# Designing a minibinder against zinc finger BED domain-containing protein 4

The target is zinc finger BED domain-containing protein 4 from Clupeocephala, possibly just one domain of it.

Target sequence: MVRDALKVMKATLDKVKGMVEFFHKSTRATEKLKSTQRQMDMPELRLKQDCATRWNSTLYMLKRVLESKDAIISTLALINAHIDALDQEEWEALQETCTVLELFEQVTVEISSERYI

Starting minibinder: DDDDDEEVFAFIFRLWLRFELFFAIVLARADNPEEREEVYRKFMRALERVNRKLRRLFRALRRIARRRRRKKEKKKKKKD

Modelled complex:
Amino acid sequence: MVRDALKVMKATLDKVKGMVEFFHKSTRATEKLKSTQRQMDMPELRLKQDCATRWNSTLYMLKRVLESKDAIISTLALINAHIDALDQEEWEALQETCTVLELFEQVTVEISSERYI
Amino acid sequence: DDDDDEEVFAFIFRLWLRFELFFAIVLARADNPEEREEVYRKFMRALERVNRKLRRLFRALRRIARRRRRKKEKKKKKKD
């Protein structure tokens, strides 16, 4: 039971990492994402890659992806990209993952900076 | 398969180790028993918050895993 859930989480995170890598390797996809963000009146932000040397880089990658969800979905459809898409349940699980990671960050700050330094 | 499981466990383990390390540091800086007790209370409240969100995450993940098993079973039945 726990093992199956962890496999789903791994697979979902791998899809996100692959999607982010696709945008980073393709100037065409990156420019189309910016155009789509502009049309949707969203910030024109680049997606962030996960960096193994920073403990919270996974959190920031996920936050940027979730922030840009609608623009990403639209862009991938417009350019007919051949990458594995996330379904609605996977997007929901991604949001819950981000919520857990945000809470870890918040709690760490609360415990370590109780005196507001 | 086994490598995949190890990667996921390592991710969760690193998060948990960082959380415990921060708690130990803050506890070591407490000057008196009253401050130590307050740090412990804050830590226990934080654990409850984390546990609630983890339960929600795992419920969502298990729903996906269950759906994928049913699709696999239907596909095998149609082949048979």

All structures and binding effects described here are computed predictions, and none has been measured.

## Val50 to Ser

What happens when Val50, in the binder's second helix, becomes serine?

The swap is predicted to be harmful. Val50 rests against the target's Leu103 and Phe104, whereas the serine variant yields no reliable bound structure. A small polar side chain is probably a poor partner for this oily patch. The starting design remains the best design so far.

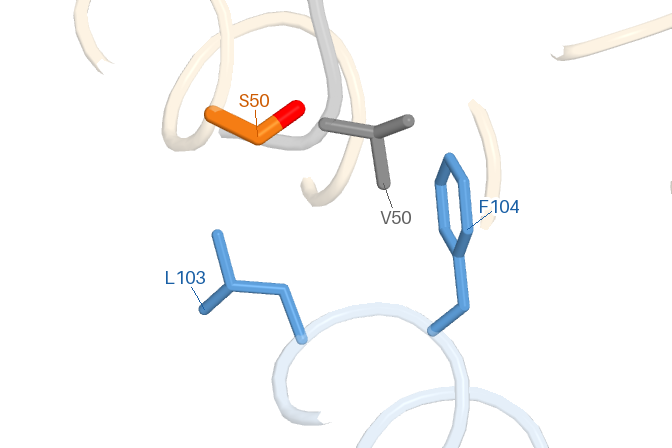
Val50 to Ser beside the target's Leu103 and Phe104, with the old side chain in gray, the new one in orange and target residues in blue. Only one of the repeated predictions is pictured each time, with dashes for its possible hydrogen bonds; a bond that most other predictions lack is treated as absent in the text.

## Phe11 to Ser and Arg49 to Trp

How does the binder fare with serine for Phe11 and tryptophan for Arg49?

This pair is predicted to be very harmful, and it is dropped. Phe11, in the first helix, touches the target's Met9 and Leu101. Arg49, in the second, lies along target Leu103 and forms a salt bridge with Glu110. The variant cannot be placed on the target with confidence. Losing the aromatic ring, losing the positive charge or both could be responsible.

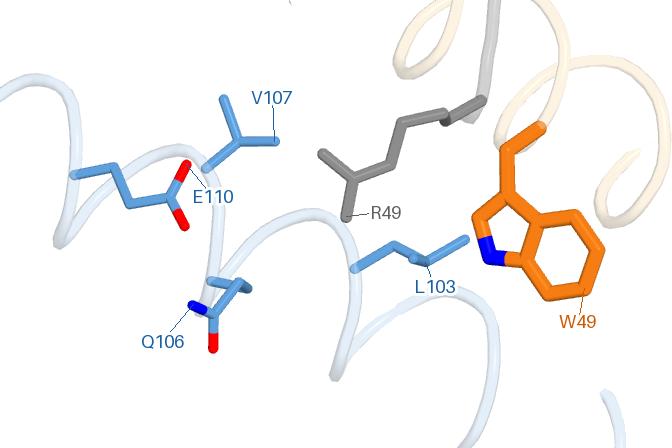
Arg49 to Trp, with the target's Leu103, Gln106, Val107 and Glu110.

## Leu15 to Ala and Phe43 to Tyr

What comes of shortening Leu15 to alanine while changing Phe43 to tyrosine?

Together these swaps are predicted to be very helpful. In the first helix, Leu15 met the target's Leu101, while Ala15 sits against Trp55 and Phe104. In the second, Phe43 had no consistent partner, and Tyr43 just grazes target Ile111. The binder's Phe11 also gains contact with target Thr97.

The smaller side chain may let the first helix settle closer to the target's aromatic rings, but neither swap is tested alone, so neither can take the credit. Both are carried forward in the new best design so far.

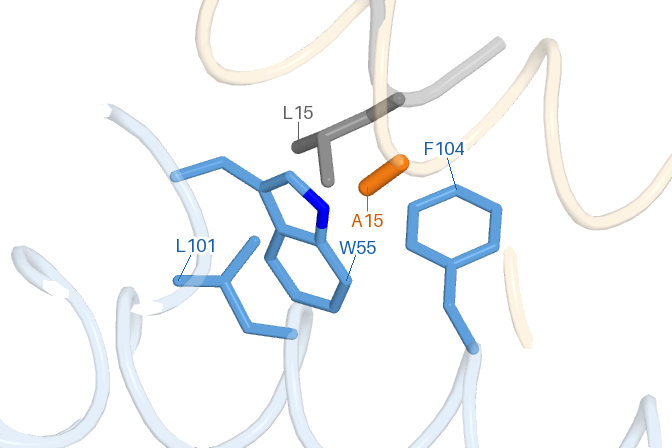
Leu15 to Ala, with the target's Trp55, Leu101 and Phe104.

## Val8 to Leu and Val50 to Leu

What is the effect of enlarging both Val8 and Val50 of the binder to leucine?

The combination is predicted to be harmful and is not kept. In the first helix, Val8 touches the target's Leu6, Met9 and Lys10, and its replacement loses Leu6. Leu50 retains valine's partners, Leu103 and Phe104. Elsewhere, binder Arg63 gains a salt bridge with target Glu89, while binder Phe11 leaves Thr97. This variant alone cannot show which leucine is at fault.

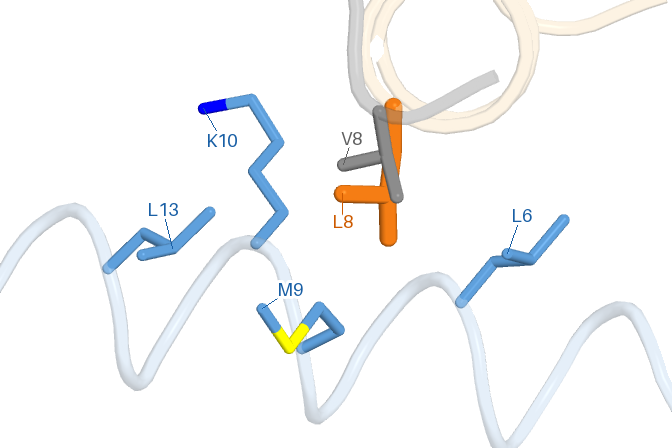
Val8 to Leu, with the target's Leu6, Met9, Lys10 and Leu13.

## Val50 to Ala and Arg63 to Gln

How do alanine in place of Val50 and glutamine in place of Arg63 affect the design?

They are predicted to be very harmful, so both are discarded. Ala50 hardly reaches the target's Leu103 and Phe104. Farther along the second helix, Arg63 had a salt bridge with target Glu92, and neutral Gln63 finds no lasting partner. Other contacts go too: binder Phe11 with Thr97, Val26 with Ser112, and Arg49's hydrogen bond to Gln106.

Given the serine result, too small a side chain at position 50 is a plausible cause, although the lost charge may also contribute.

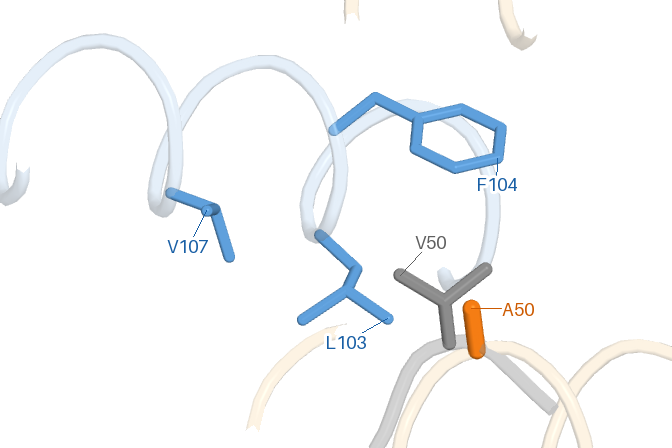
Val50 to Ala, with the target's Leu103, Phe104 and Val107.

## Glu6 to Asp and Arg68 to Lys

What follows when Glu6 becomes aspartate and Arg68 becomes lysine?

The pair is predicted to be harmless, with no real gain, and the best design so far stands. Binder position 6 makes no regular target contact with either acid. Arg68, in the second helix, forms a salt bridge with the target's Glu90 but also sits near the like-charged Lys15. Here Lys68 only brushes Glu90.

Elsewhere, binder Arg29 gains a backbone hydrogen bond and Glu35 a salt bridge, both with target Arg115, while binder Glu38 approaches the like-charged Glu114. These shifts may roughly cancel.

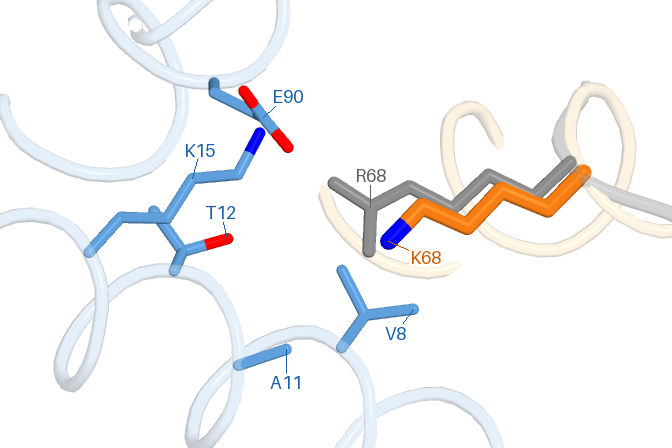
Arg68 to Lys, with the target's Val8, Ala11, Thr12, Lys15 and Glu90.

## Val50 to Leu

What does leucine at binder position 50 do by itself?

Alone, it is predicted to be harmless, though it offers no advantage and valine stays. Leu50 covers the same target residues, Leu103 and Phe104, which suggests that this site accepts a somewhat larger hydrophobic side chain. Binder Val8 loses contact with target Leu6, and Phe11 with Thr97, at no evident cost.

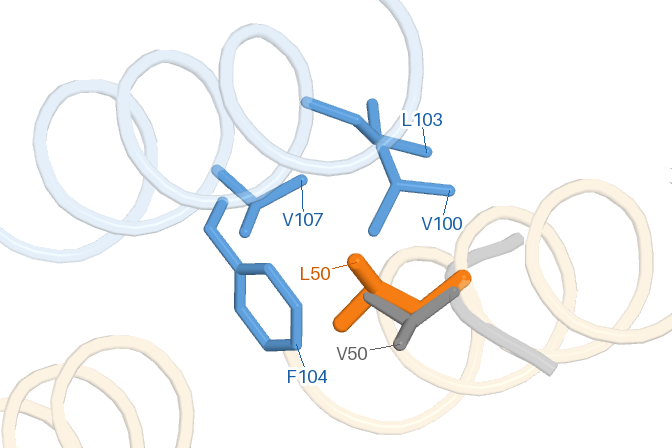
Val50 to Leu, with the target's Val100, Leu103, Phe104 and Val107.

## Val8 to Leu

And what does leucine at binder position 8 do by itself?

This swap is predicted to be harmful, and it is rejected. Valine lies against the target's Leu6, Met9 and Lys10, whereas leucine touches Met9 and Leu13. The binder's nearby Phe11 loses both Met9 and Thr97. The longer side chain may disturb how this stretch of helix sits on the target. Since Val50 to Leu is tolerated alone, position 8 probably accounts for the earlier double-leucine result.

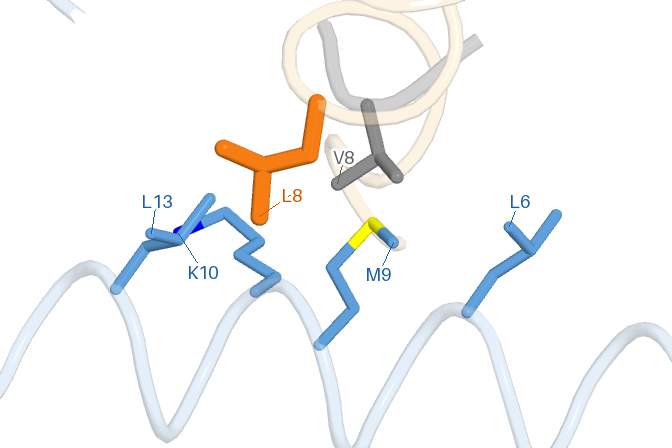
Val8 to Leu, with the target's Leu6, Met9, Lys10 and Leu13.

## Trp16 to Ile and Leu57 to His

Where does the design stand with isoleucine for Trp16 and histidine for Leu57?

The prediction is that these swaps are very harmful, and neither is retained. In the first helix, Ile16 still touches the target's Phe104, as tryptophan did. In the second, Leu57 lay across target Glu96, Thr97 and Val100. His57 instead hydrogen-bonds to Glu96 and touches Thr99 and Val100.

The wider interface shifts. Binder Val26 and Arg29 reach target Tyr116, and Val50 reaches Val107, but Phe19 leaves Phe104 and Arg49 leaves Leu103 and Gln106. The new contacts apparently cannot make up for the disturbed packing, which either swap could cause.

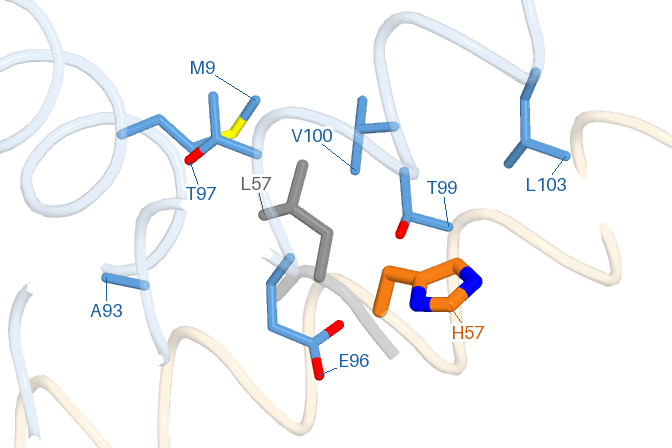
Leu57 to His, with the target's Met9, Ala93, Glu96, Thr97, Thr99, Val100 and Leu103.

## Phe58 to Ile

What changes when Phe58, in the second helix, becomes isoleucine?

Little changes overall, as the swap is predicted to be harmless. The ring rests on the target's Ala5 and Leu6, while isoleucine has no persistent target contact. This packing near the target's N-terminus therefore seems dispensable. With nothing gained, Phe58 stays.

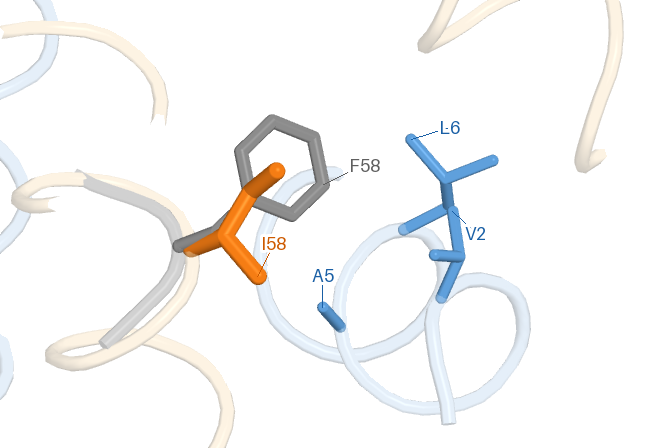
Phe58 to Ile, with the target's Val2, Ala5 and Leu6.

## Arg68 to Gln

What is the result of removing Arg68's charge with glutamine?

It is predicted to be harmless but no improvement, so arginine remains. Gln68 only skims the target's Val8, and binder Phe22 gains contact with target Ser112. The salt bridge with Glu90 disappears, but so does the repulsion from Lys15. On a target surface carrying both charges, these effects may offset each other.

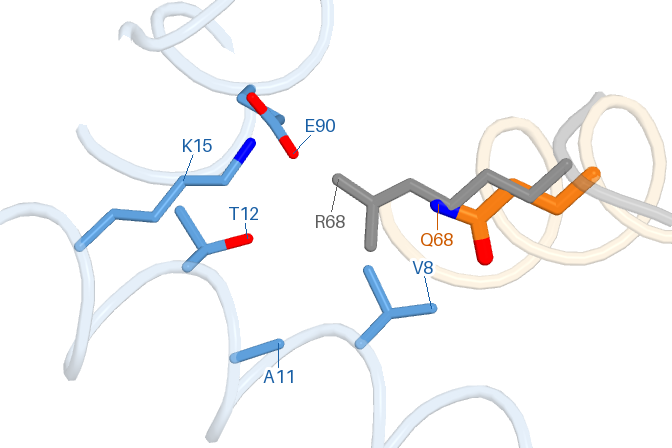
Arg68 to Gln, with the target's Val8, Ala11, Thr12, Lys15 and Glu90.

## Arg49 to Lys and Val50 to Leu

How does the binder respond to lysine for Arg49 alongside leucine for Val50?

This variant is predicted to be harmful and is set aside. Arg49 touches the target's Leu103, hydrogen-bonds to Gln106 and pairs with Glu110. Lysine keeps only Leu103, while Leu50 still meets Leu103 and Phe104. Binder Ala60 gains target Ala93, but Phe11 loses Thr97 and Val26 loses Ser112.

Because Leu50 is tolerated alone, suspicion falls on Lys49. Arginine's longer reach and broad guanidinium group may be needed to engage both polar partners.

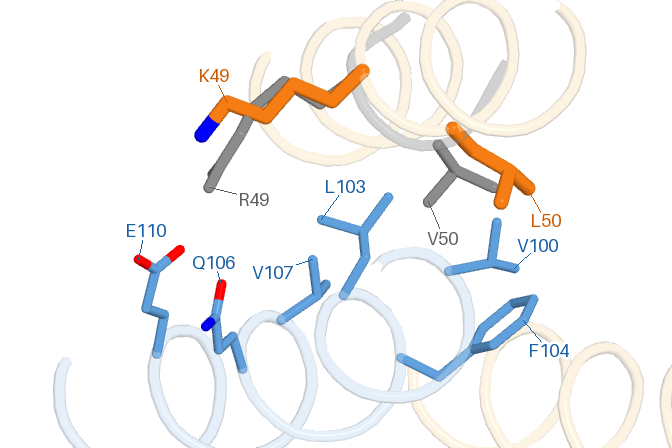
Val50 to Leu and Arg49 to Lys, with the target's Val100, Leu103, Phe104, Gln106, Val107 and Glu110.

## Leu54 to Met

What happens if methionine replaces Leu54 in the second helix?

Methionine is predicted to be harmless here. Both side chains lie against the target's Val100, and their similar size and hydrophobicity probably let them do the same job. The best design so far keeps leucine.

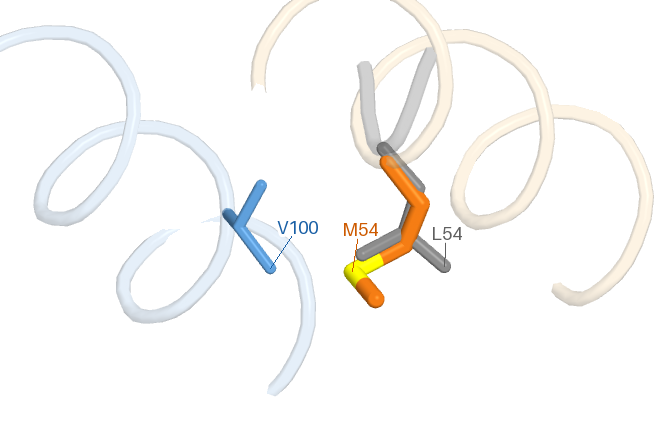
Leu54 to Met, with the target's Val100.

## Arg68 to Lys

How does Arg68 to Lys fare without an accompanying swap?

It too is predicted to be harmless, and it is not adopted. This time lysine preserves both the salt bridge with the target's Glu90 and the unfavorable closeness to Lys15. Since glutamine also makes little difference, position 68 appears to be permissive.

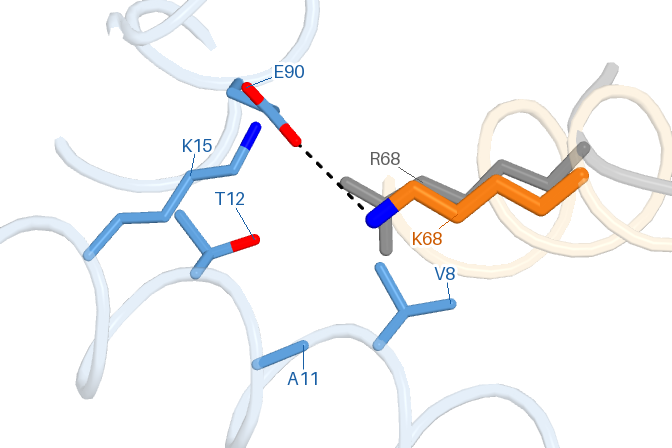
Arg68 to Lys, with the target's Val8, Ala11, Thr12, Lys15 and Glu90.

## Asp5 to Trp and Arg62 to Ile

What do tryptophan for Asp5 and isoleucine for Arg62 bring?

The pair is predicted to be harmful and goes no further. Early in the first helix, Asp5 only grazes the target's Arg3, whereas Trp5 lies against Val2, Arg3 and Leu6. In the second helix, Arg62 lightly touches target Met1 and Ala5, while Ile62 settles against Met1. Packing increases, so the contacts do not explain the result. Replacing charged residues with oily ones at an exposed edge may carry its own cost.

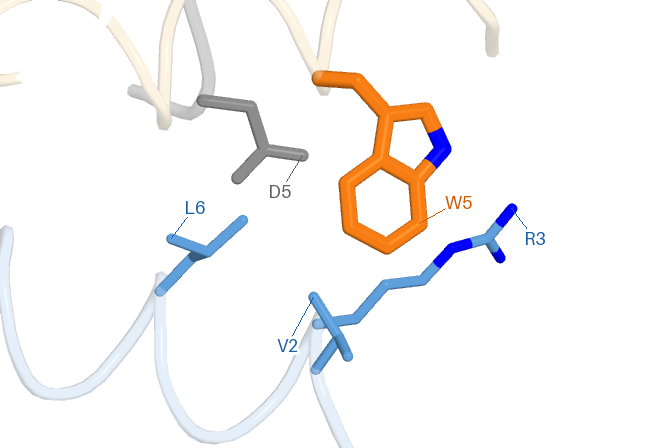
Asp5 to Trp, with the target's Val2, Arg3 and Leu6 and the old binder laid onto the new pose.

## Phe22 to Leu

What is the effect of leucine in place of Phe22, in the first helix?

The swap is predicted to be harmless, with no clear benefit, so it is not carried forward. Phenylalanine touches the target's Thr108, while leucine also reaches Ile111 and Ser112. An aromatic ring seems unnecessary here, and additional contacts do not by themselves improve the design.

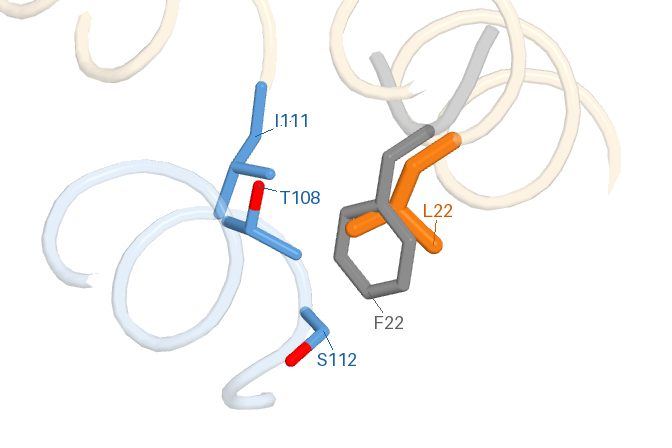
Phe22 to Leu, with the target's Thr108, Ile111 and Ser112.

## Phe23 to Lys and Leu57 to Thr

What results from changing Phe23 to lysine and Leu57 to threonine?

These swaps are predicted to be very harmful, and both are dropped. Phe23, in the first helix, lightly touches the target's Ile111, and Leu57 spans Glu96, Thr97 and Val100. No dependable bound structure emerges for the variant. Both variants with a more polar residue at position 57 fare badly, hinting that leucine matters, but each carries a second swap. Here, a charge near Ile111 could also be to blame.

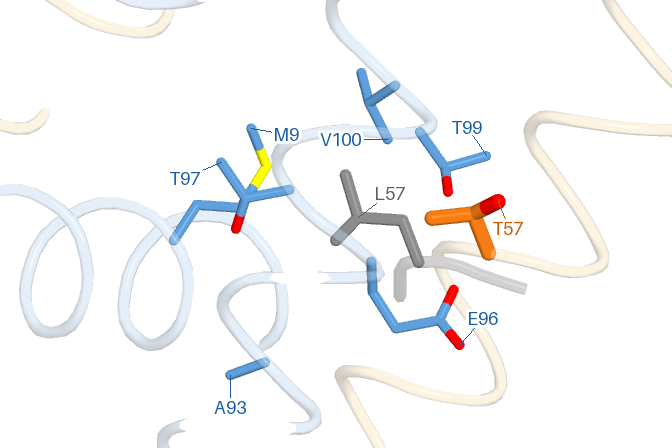
Leu57 to Thr, with the target's Met9, Ala93, Glu96, Thr97, Thr99 and Val100.

## Phe22 to Val

How does the design fare when Phe22 becomes valine?

Valine is predicted to be helpful, and this variant becomes the best design so far. Val22 keeps the target's Thr108 and adds Ser112, while binder Ile12 loses contact with target Met9. Leucine also reaches Ser112 without benefit, so that contact alone does not explain the gain. Valine's compact shape may simply fit better against these small target side chains.

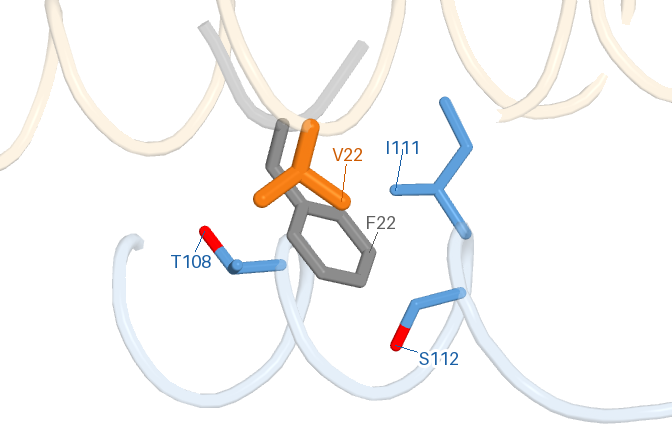
Phe22 to Val, with the target's Thr108, Ile111 and Ser112.

## The resulting design

The best design overall carries Leu15 to Ala, Phe43 to Tyr and Phe22 to Val. It is predicted to be far better than the starting design, and its interface is modelled with confidence.

Final sequence: DDDDDEEVFAFIFRAWLRFELVFAIVLARADNPEEREEVYRKYMRALERVNRKLRRLFRALRRIARRRRRKKEKKKKKKD

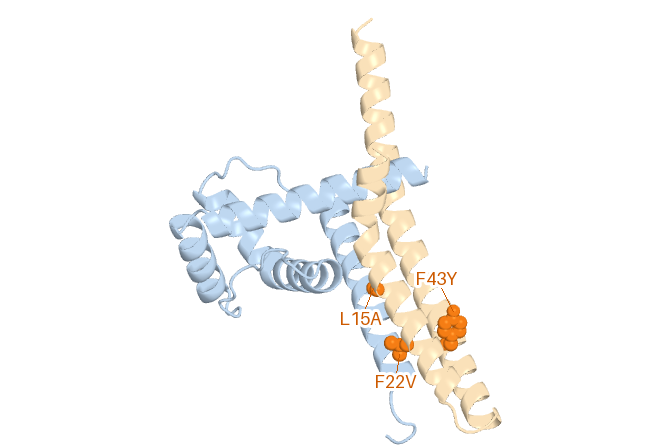
The whole final complex, with the target in pale blue, the binder in pale orange and the side chains that differ from the start as orange spheres.

## What this target wants from a binder

The predictions favor two helices that cover the target's hydrophobic stretch from Val100 to Ile111 and extend to Trp55 and Met9. At the center, binder position 50 suits valine or leucine against Leu103 and Phe104, and position 54 suits leucine or methionine against Val100. Binder Phe11, Trp16, Phe23 and Leu57 are worth keeping, although the evidence for each comes from paired swaps.

Compact side chains are favored along parts of the first helix: valine at position 8 by the target's Met9 and Lys10, and valine at 22 by Thr108 and Ser112. Ala15 against target Phe104 and Tyr43 against Ile111 are supported as a pair.

Among charged binder residues, Arg49 has the best support, probably because it reaches target Glu110. Binder Arg56, Arg63 and Arg67 also pair with the target's acidic residues, though none is tested alone. Binder positions 6, 58 and 68 tolerate the swaps tried.

The predictions argue against serine, and probably alanine, at binder position 50, against leucine at 8, and more tentatively against polar residues at 57 or replacing Arg49. They give no support to adding hydrophobic residues near the target's N-terminus merely to make more contact.